The target was a DUF2591 domain-containing protein from Pseudomonas.

Target sequence: MSVVEVELRDLEGWALGWAVAQVLGVEVKLSAPHNGTYWRVALASTGYAYRPSTDWNQGGPLMDKYAKCFGMVTDSEPPKFRAFAHDAGPVGFCRIAGGSTILEAFCRALVRLHRGDVVLVPEVLVKPVEVAANAARPV

Starting nanobody, numbered sequentially along the chain: EVQLVESGGGLVQPGGSLTLSCAASGFTVSFFNNAWYRQAPGKKRELVAFINIGGTTQYMDSVKGRFTISRDNAKNSVYLQMNSLRAEDTAVYYCAAFRELRTSRSWGQGTLVTVSS

The predicted pose of the binder on its target:
Amino acid sequence: MSVVEVELRDLEGWALGWAVAQVLGVEVKLSAPHNGTYWRVALASTGYAYRPSTDWNQGGPLMDKYAKCFGMVTDSEPPKFRAFAHDAGPVGFCRIAGGSTILEAFCRALVRLHRGDVVLVPEVLVKPVEVAANAARPV
Amino acid sequence: EVQLVESGGGLVQPGGSLTLSCAASGFTVSFFNNAWYRQAPGKKRELVAFINIGGTTQYMDSVKGRFTISRDNAKNSVYLQMNSLRAEDTAVYYCAAFRELRTSRSWGQGTLVTVSS
Repeated sequence: MSVVEVELRDLEGWALGWAVAQVLGVEVKLSAPHNGTYWRVALASTGYAYRPSTDWNQGGPLMDKYAKCFGMVTDSEPPKFRAFAHDAGPVGFCRIAGGSTILEAFCRALVRLHRGDVVLVPEVLVKPVEVAANAARPV
Repeated sequence: EVQLVESGGGLVQPGGSLTLSCAASGFTVSFFNNAWYRQAPGKKRELVAFINIGGTTQYMDSVKGRFTISRDNAKNSVYLQMNSLRAEDTAVYYCAAFRELRTSRSWGQGTLVTVSS
């Protein structure tokens, strides 16, 4: 399975859900597209979609466990969110991240805490791009 | 001038080990994220191992437990220790340094690793 590096601030959707699963040790599998345009992430145990950044049933319990705080930034249009995540470890260690929703900001903060600003994710989970011949790469 | 020079490749039998080196000049490697990539004939260049500025590492699944990326700040170098090599690890290996992904990256000539009986 090919992986690609993604900036944390660009990490979203299924790729963000996959990254959260890796951080938490949740076993997931990749589901091929059949009615959509993207590969998806599913729980290995049940086959249900795993998307904690958009599904409050999945993300809410994680926030209860790992969120330090969160809030809205009102100087932007549309408004943005910031969240702090923490985990067991050195006292006071936490990370902040932003997002277009509370769950997205929190999931990014949780991933940043464990992986930093660049995260490796399966290439198939990053939004598809038009196939184009790359210029010759330096050899 | 800024350069990254890969070395340490060679012919090795399956199950063997190699240490690849990436010597940097013109900048300090520890101020950047560092990564190793590989490209087999007819295939796309793929990311193999990554180490961030803080020292946290990430790997592609097929090399986890077998490959280790590291930095030696005194030698201004990045290394890839490759153990339990398999035929599918045969490729030209390249290193890179970057702070942000959207910044263009220079690639060196790479170092060839051949795993064959």

All structures and binding outcomes here were computed by a model, and none was measured.

The first candidate carried F31D, replacing a phenylalanine in the binder's CDR1 that had no steady contact with the target. By the model, it was less likely to bind than the starting design, which remained the incumbent, the best design so far. The variant could not be placed on the target with confidence, and the contacts did not explain why.

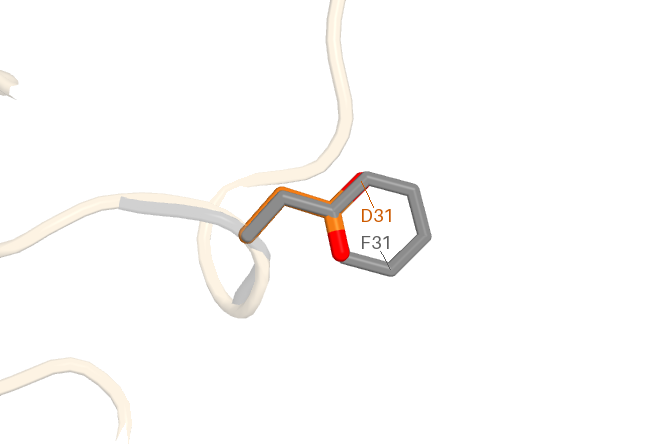
F31D laid onto the incumbent's pose, with the old side chain gray and the new one orange; target residues, blue in close-ups, were too distant to draw. Each close-up shows one of several predicted models, with close polar atoms joined by dashes; only those that persist from model to model count as bonds in the text.

In CDR2, I53T put a small polar threonine in place of an isoleucine that also lacked a lasting target contact. The predicted likelihood of binding fell. No reliable pose emerged, and any effect of the substitution was presumably indirect.

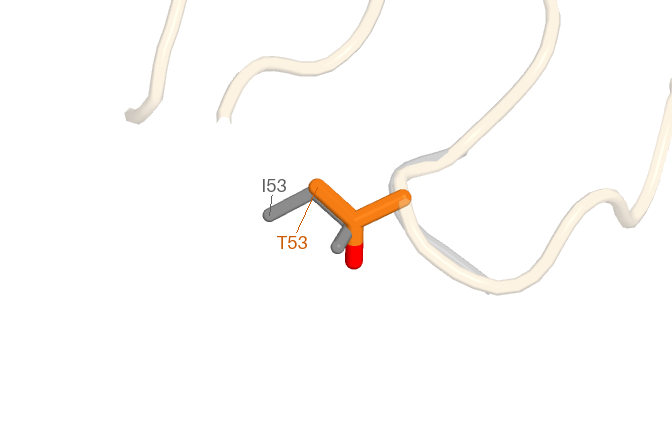
I53T on the incumbent's pose, with no target residue close enough to draw.

F50Y added a hydroxyl to a CDR2 ring that rested against V118 and L120, in a strand of the target. The model rated this candidate less likely to bind. Its placement was uncertain, but a hydroxyl may be costly to bury beside two hydrophobic side chains that cannot hydrogen-bond to it.

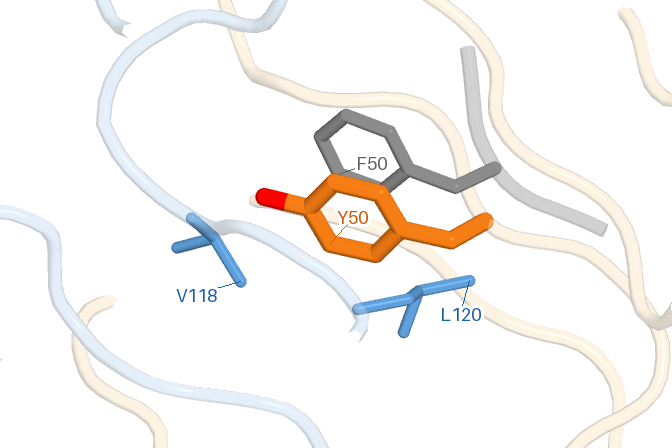
F50Y beside target residues V118 and L120.

Y59I exchanged a CDR2 tyrosine that only grazed the target's L120 for a branched aliphatic residue. Binding became less likely in the prediction. The complex was poorly defined, and so slight a contact hardly explained the result; the tyrosine may instead have supported the binder's own structure.

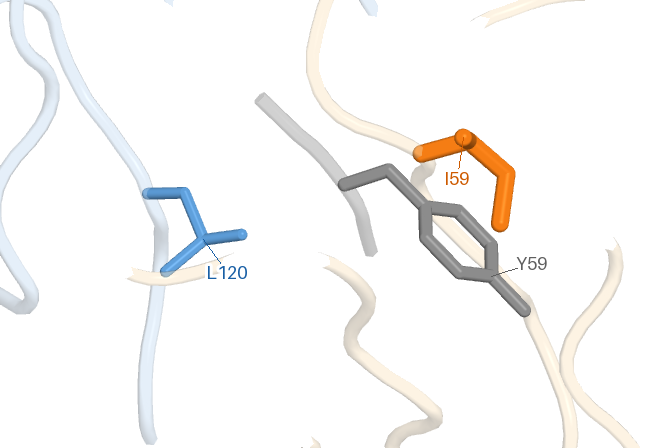
Y59I with target residue L120.

L101G removed a CDR3 side chain. The leucine lay against the target's E5, V6, E7 and V118, and its backbone hydrogen-bonded to E7. This candidate was modelled as less likely to bind. It found no dependable pose, probably because glycine gave up packing across two target strands and made the loop more flexible.

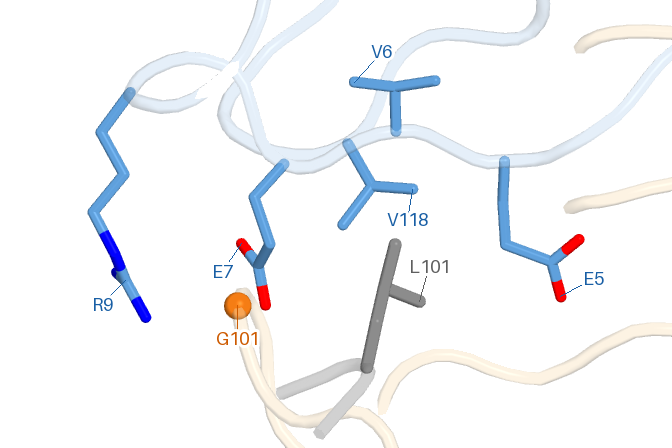
L101G on the incumbent's pose, with target residues E5, V6, E7, R9 and V118.

F98K placed a lysine in CDR3 where phenylalanine had merely brushed the target's E5. The model found it more likely to bind, and it became the incumbent. K98 formed a salt bridge with E5, and the binder's F50 now packed against E5 too. Meanwhile, binder K44 lost its salt bridge to target E123, binder N52 its hydrogen bond to the backbone of target R115, and binder L101 its backbone hydrogen bond to target E7. Pairing a positive charge with E5 apparently outweighed those losses.

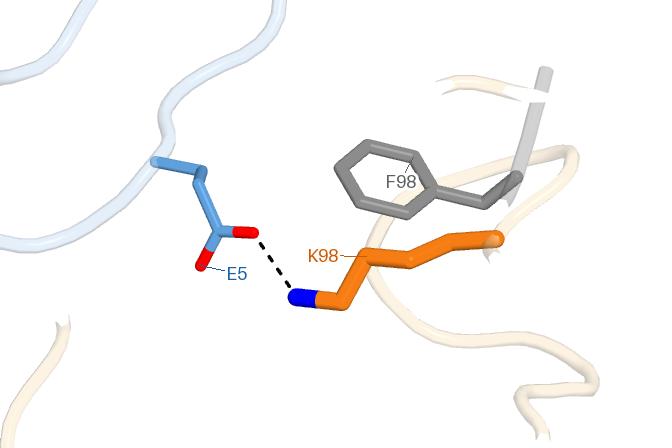
F98K with target residue E5.

With K98 carried forward, F50R introduced arginine where the binder's ring touched the target's E5, V118 and L120. This candidate was far less likely to bind, by the model. No trustworthy arrangement was found. Although E5 offered an opposite charge, covering the valine and leucine with a nonpolar surface seemed to matter more here.

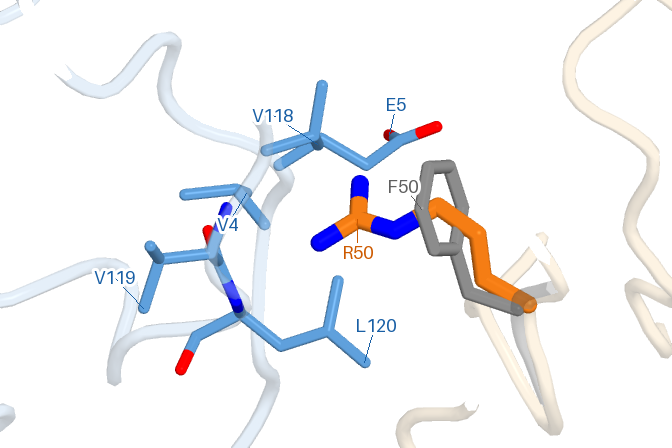
F50R on the incumbent's pose, with target residues V4, E5, V118, V119 and L120.

Q58I changed a CDR2 glutamine that lay against the target's R115, V119 and L120 and hydrogen-bonded to the backbone of V118 and L120. The computed chance of binding dropped sharply. The model could not settle on a complex, plausibly because isoleucine has no side-chain donor or acceptor to satisfy that backbone.

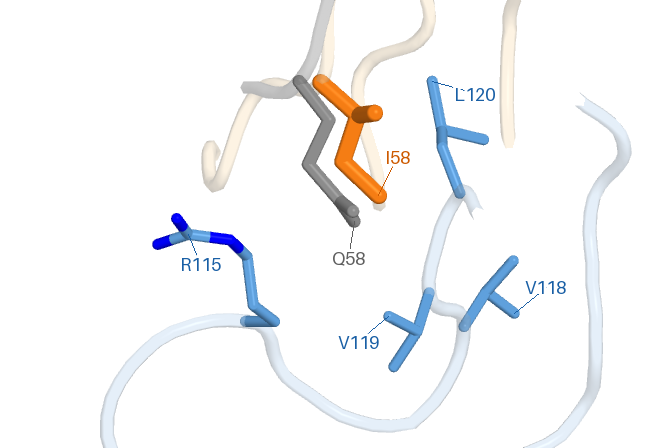
Q58I on the incumbent's pose, with target residues R115, V118, V119 and L120.

Q58W replaced the same glutamine, with its packing and backbone hydrogen bonds, by a large aromatic residue. Binding was predicted to be much less likely. The pose was unresolved. Tryptophan offers more surface and one donor, but its rigid ring probably could not mimic a slender amide that both donates and accepts hydrogen bonds.

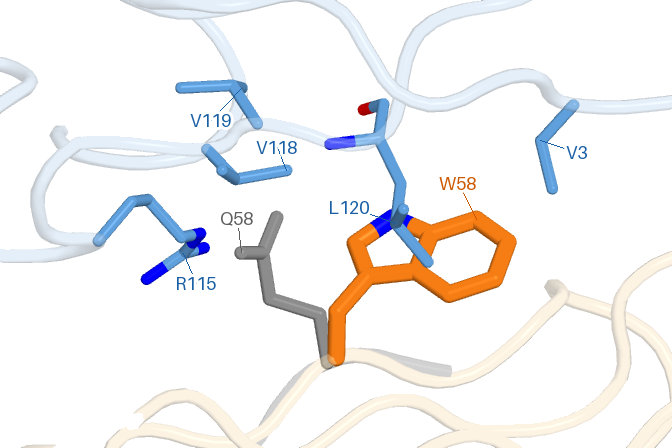
Q58W on the incumbent's pose, with target residues V3, R115, V118, V119 and L120.

I53T was then tried on the K98 incumbent, in which the binder's I53 still had no consistent target contact. This time the model judged the candidate more likely to bind, making F98K/I53T the incumbent. T53 made no steady contact either, although the binder shifted on the target, so no direct interaction explained the gain. The opposite outcomes of the same substitution suggested that its effect depended on the residue at binder position 98.

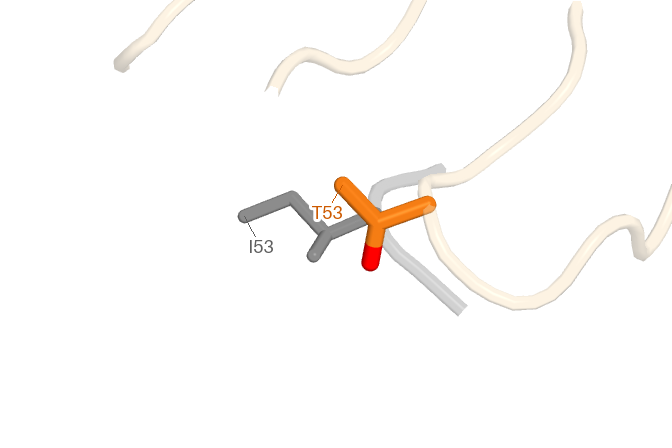
I53T, with no target residue near enough to be shown.

K98H put histidine in place of the binder lysine that packed against the target's E5 and formed a salt bridge with it. The modelled likelihood of binding fell steeply. No convincing pose remained. Histidine is shorter and mostly uncharged at neutral pH, so it probably could not maintain the ion pair.

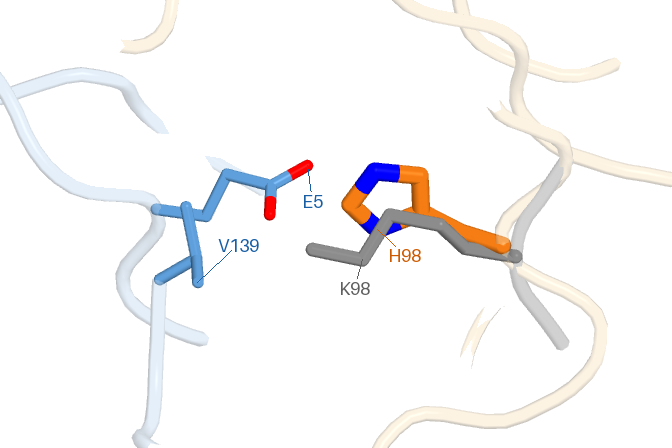
K98H on the incumbent's pose, with target residues E5 and V139.

N52L swapped a CDR2 asparagine, then only lightly touching the target's R115 and G116, for a nonpolar residue of similar size. The candidate came out far less likely to bind in the model, with no well-defined position on the target. Such faint contacts did not account for so large a change. Asparagine had hydrogen-bonded to the R115 backbone in the starting design, however, which suggested that this spot suited a polar group.

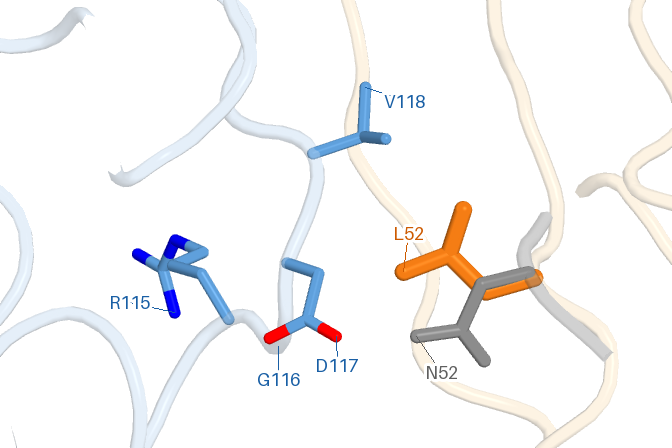
N52L on the incumbent's pose, with target residues R115, G116, D117 and V118.

K98R exchanged the binder lysine paired with the target's E5 for another positively charged residue. By the model, this candidate was far more likely to bind, and it took over as the incumbent, retaining T53. R98 kept the salt bridge, and the binder's L101 regained packing against the target's V118. Arginine's longer reach and flat guanidinium group, which can engage both oxygens of a carboxylate, may have fitted E5 better and helped CDR3 settle.

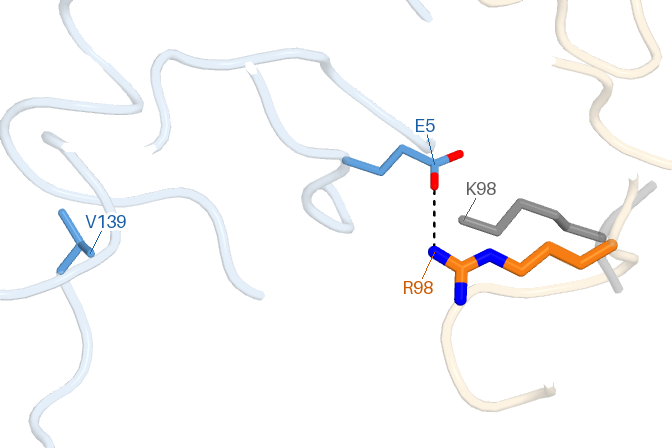
K98R with target residues E5 and V139.

F50N put a small amide in place of the binder ring that covered the target's E5, V118 and L120. The prediction made binding much less likely. The variant could not be positioned reliably, and asparagine was probably too short and too polar to cover the hydrophobic patch. Like tyrosine and arginine, it added polarity where the plain ring had none.

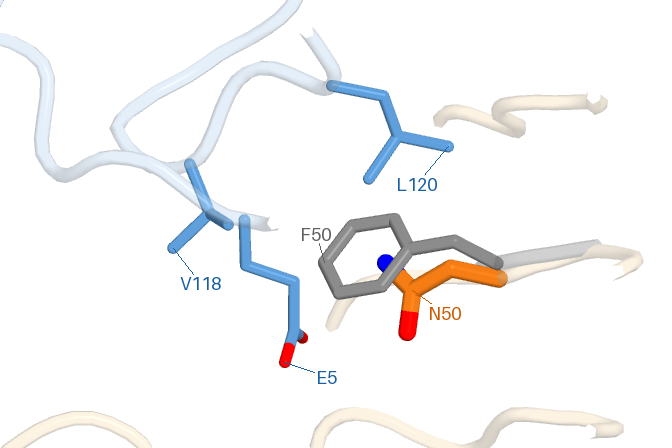
F50N on the incumbent's pose, with target residues E5, V118 and L120.

F31D was tested on the T53/R98 incumbent, whose F31 likewise had no persistent contact with the target. The model rated it about as likely to bind as the incumbent, and it was not carried forward. D31 found no steady partner either. The better-anchored design may have tolerated a change away from the interface that the starting design could not.

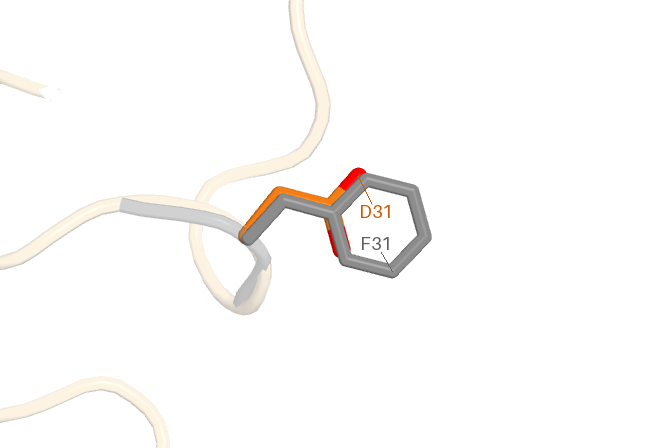
F31D, with no target residue within drawing distance.

R105G removed the side chain of another CDR3 arginine that formed a salt bridge with the target's E5. Binding became far less likely, by the model. Even with R98 present, no clear complex emerged. The loss of the second ion pair was a likely cause, although glycine's flexibility could also have contributed.

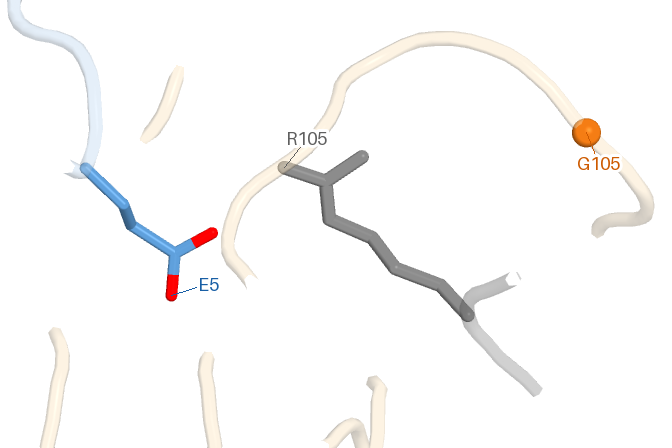
R105G on the incumbent's pose, with target residue E5.

The best design overall was I53T/F98R relative to the start. It had a confidently predicted interface and was, by the model, far more likely to bind than the starting nanobody.

Final sequence: EVQLVESGGGLVQPGGSLTLSCAASGFTVSFFNNAWYRQAPGKKRELVAFINTGGTTQYMDSVKGRFTISRDNAKNSVYLQMNSLRAEDTAVYYCAARRELRTSRSWGQGTLVTVSS

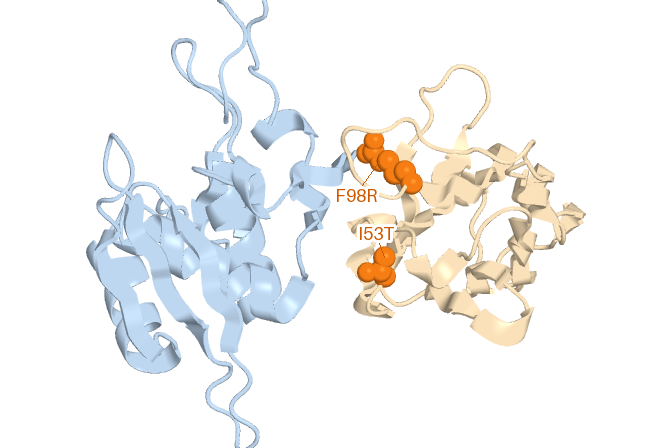
The whole final complex, with the target pale blue, the binder pale orange and the side chains that differ from the start as orange spheres.

The predictions favored a binder that met the target's E5 with positive charge and covered the neighboring strand surface with nonpolar side chains. Arginines at binder positions 98 and 105 supplied the charge. At 98, lysine did better than phenylalanine or histidine, and arginine did far better than lysine. The nonpolar cover came from binder F50 over target E5, V118 and L120, and from binder L101 over target E5, V6, E7 and V118. The binder's framework L47 also lay against target V3, E5 and L120, and its T56 against target R115, though neither position was varied.

Along the target's backbone, the predictions favored amides: binder Q58 hydrogen-bonded to V118 and L120, and binder N52, in the final complex, to R115. Threonine at binder position 53 helped without a steady contact, but only once position 98 was positively charged, and tyrosine was preferred to isoleucine at 59. By the model, the changes to avoid in the binder were added polarity or charge at 50, hydrophobic replacements for the amides at 52 and 58, loss of the charge at 98, and glycine at 101 or 105.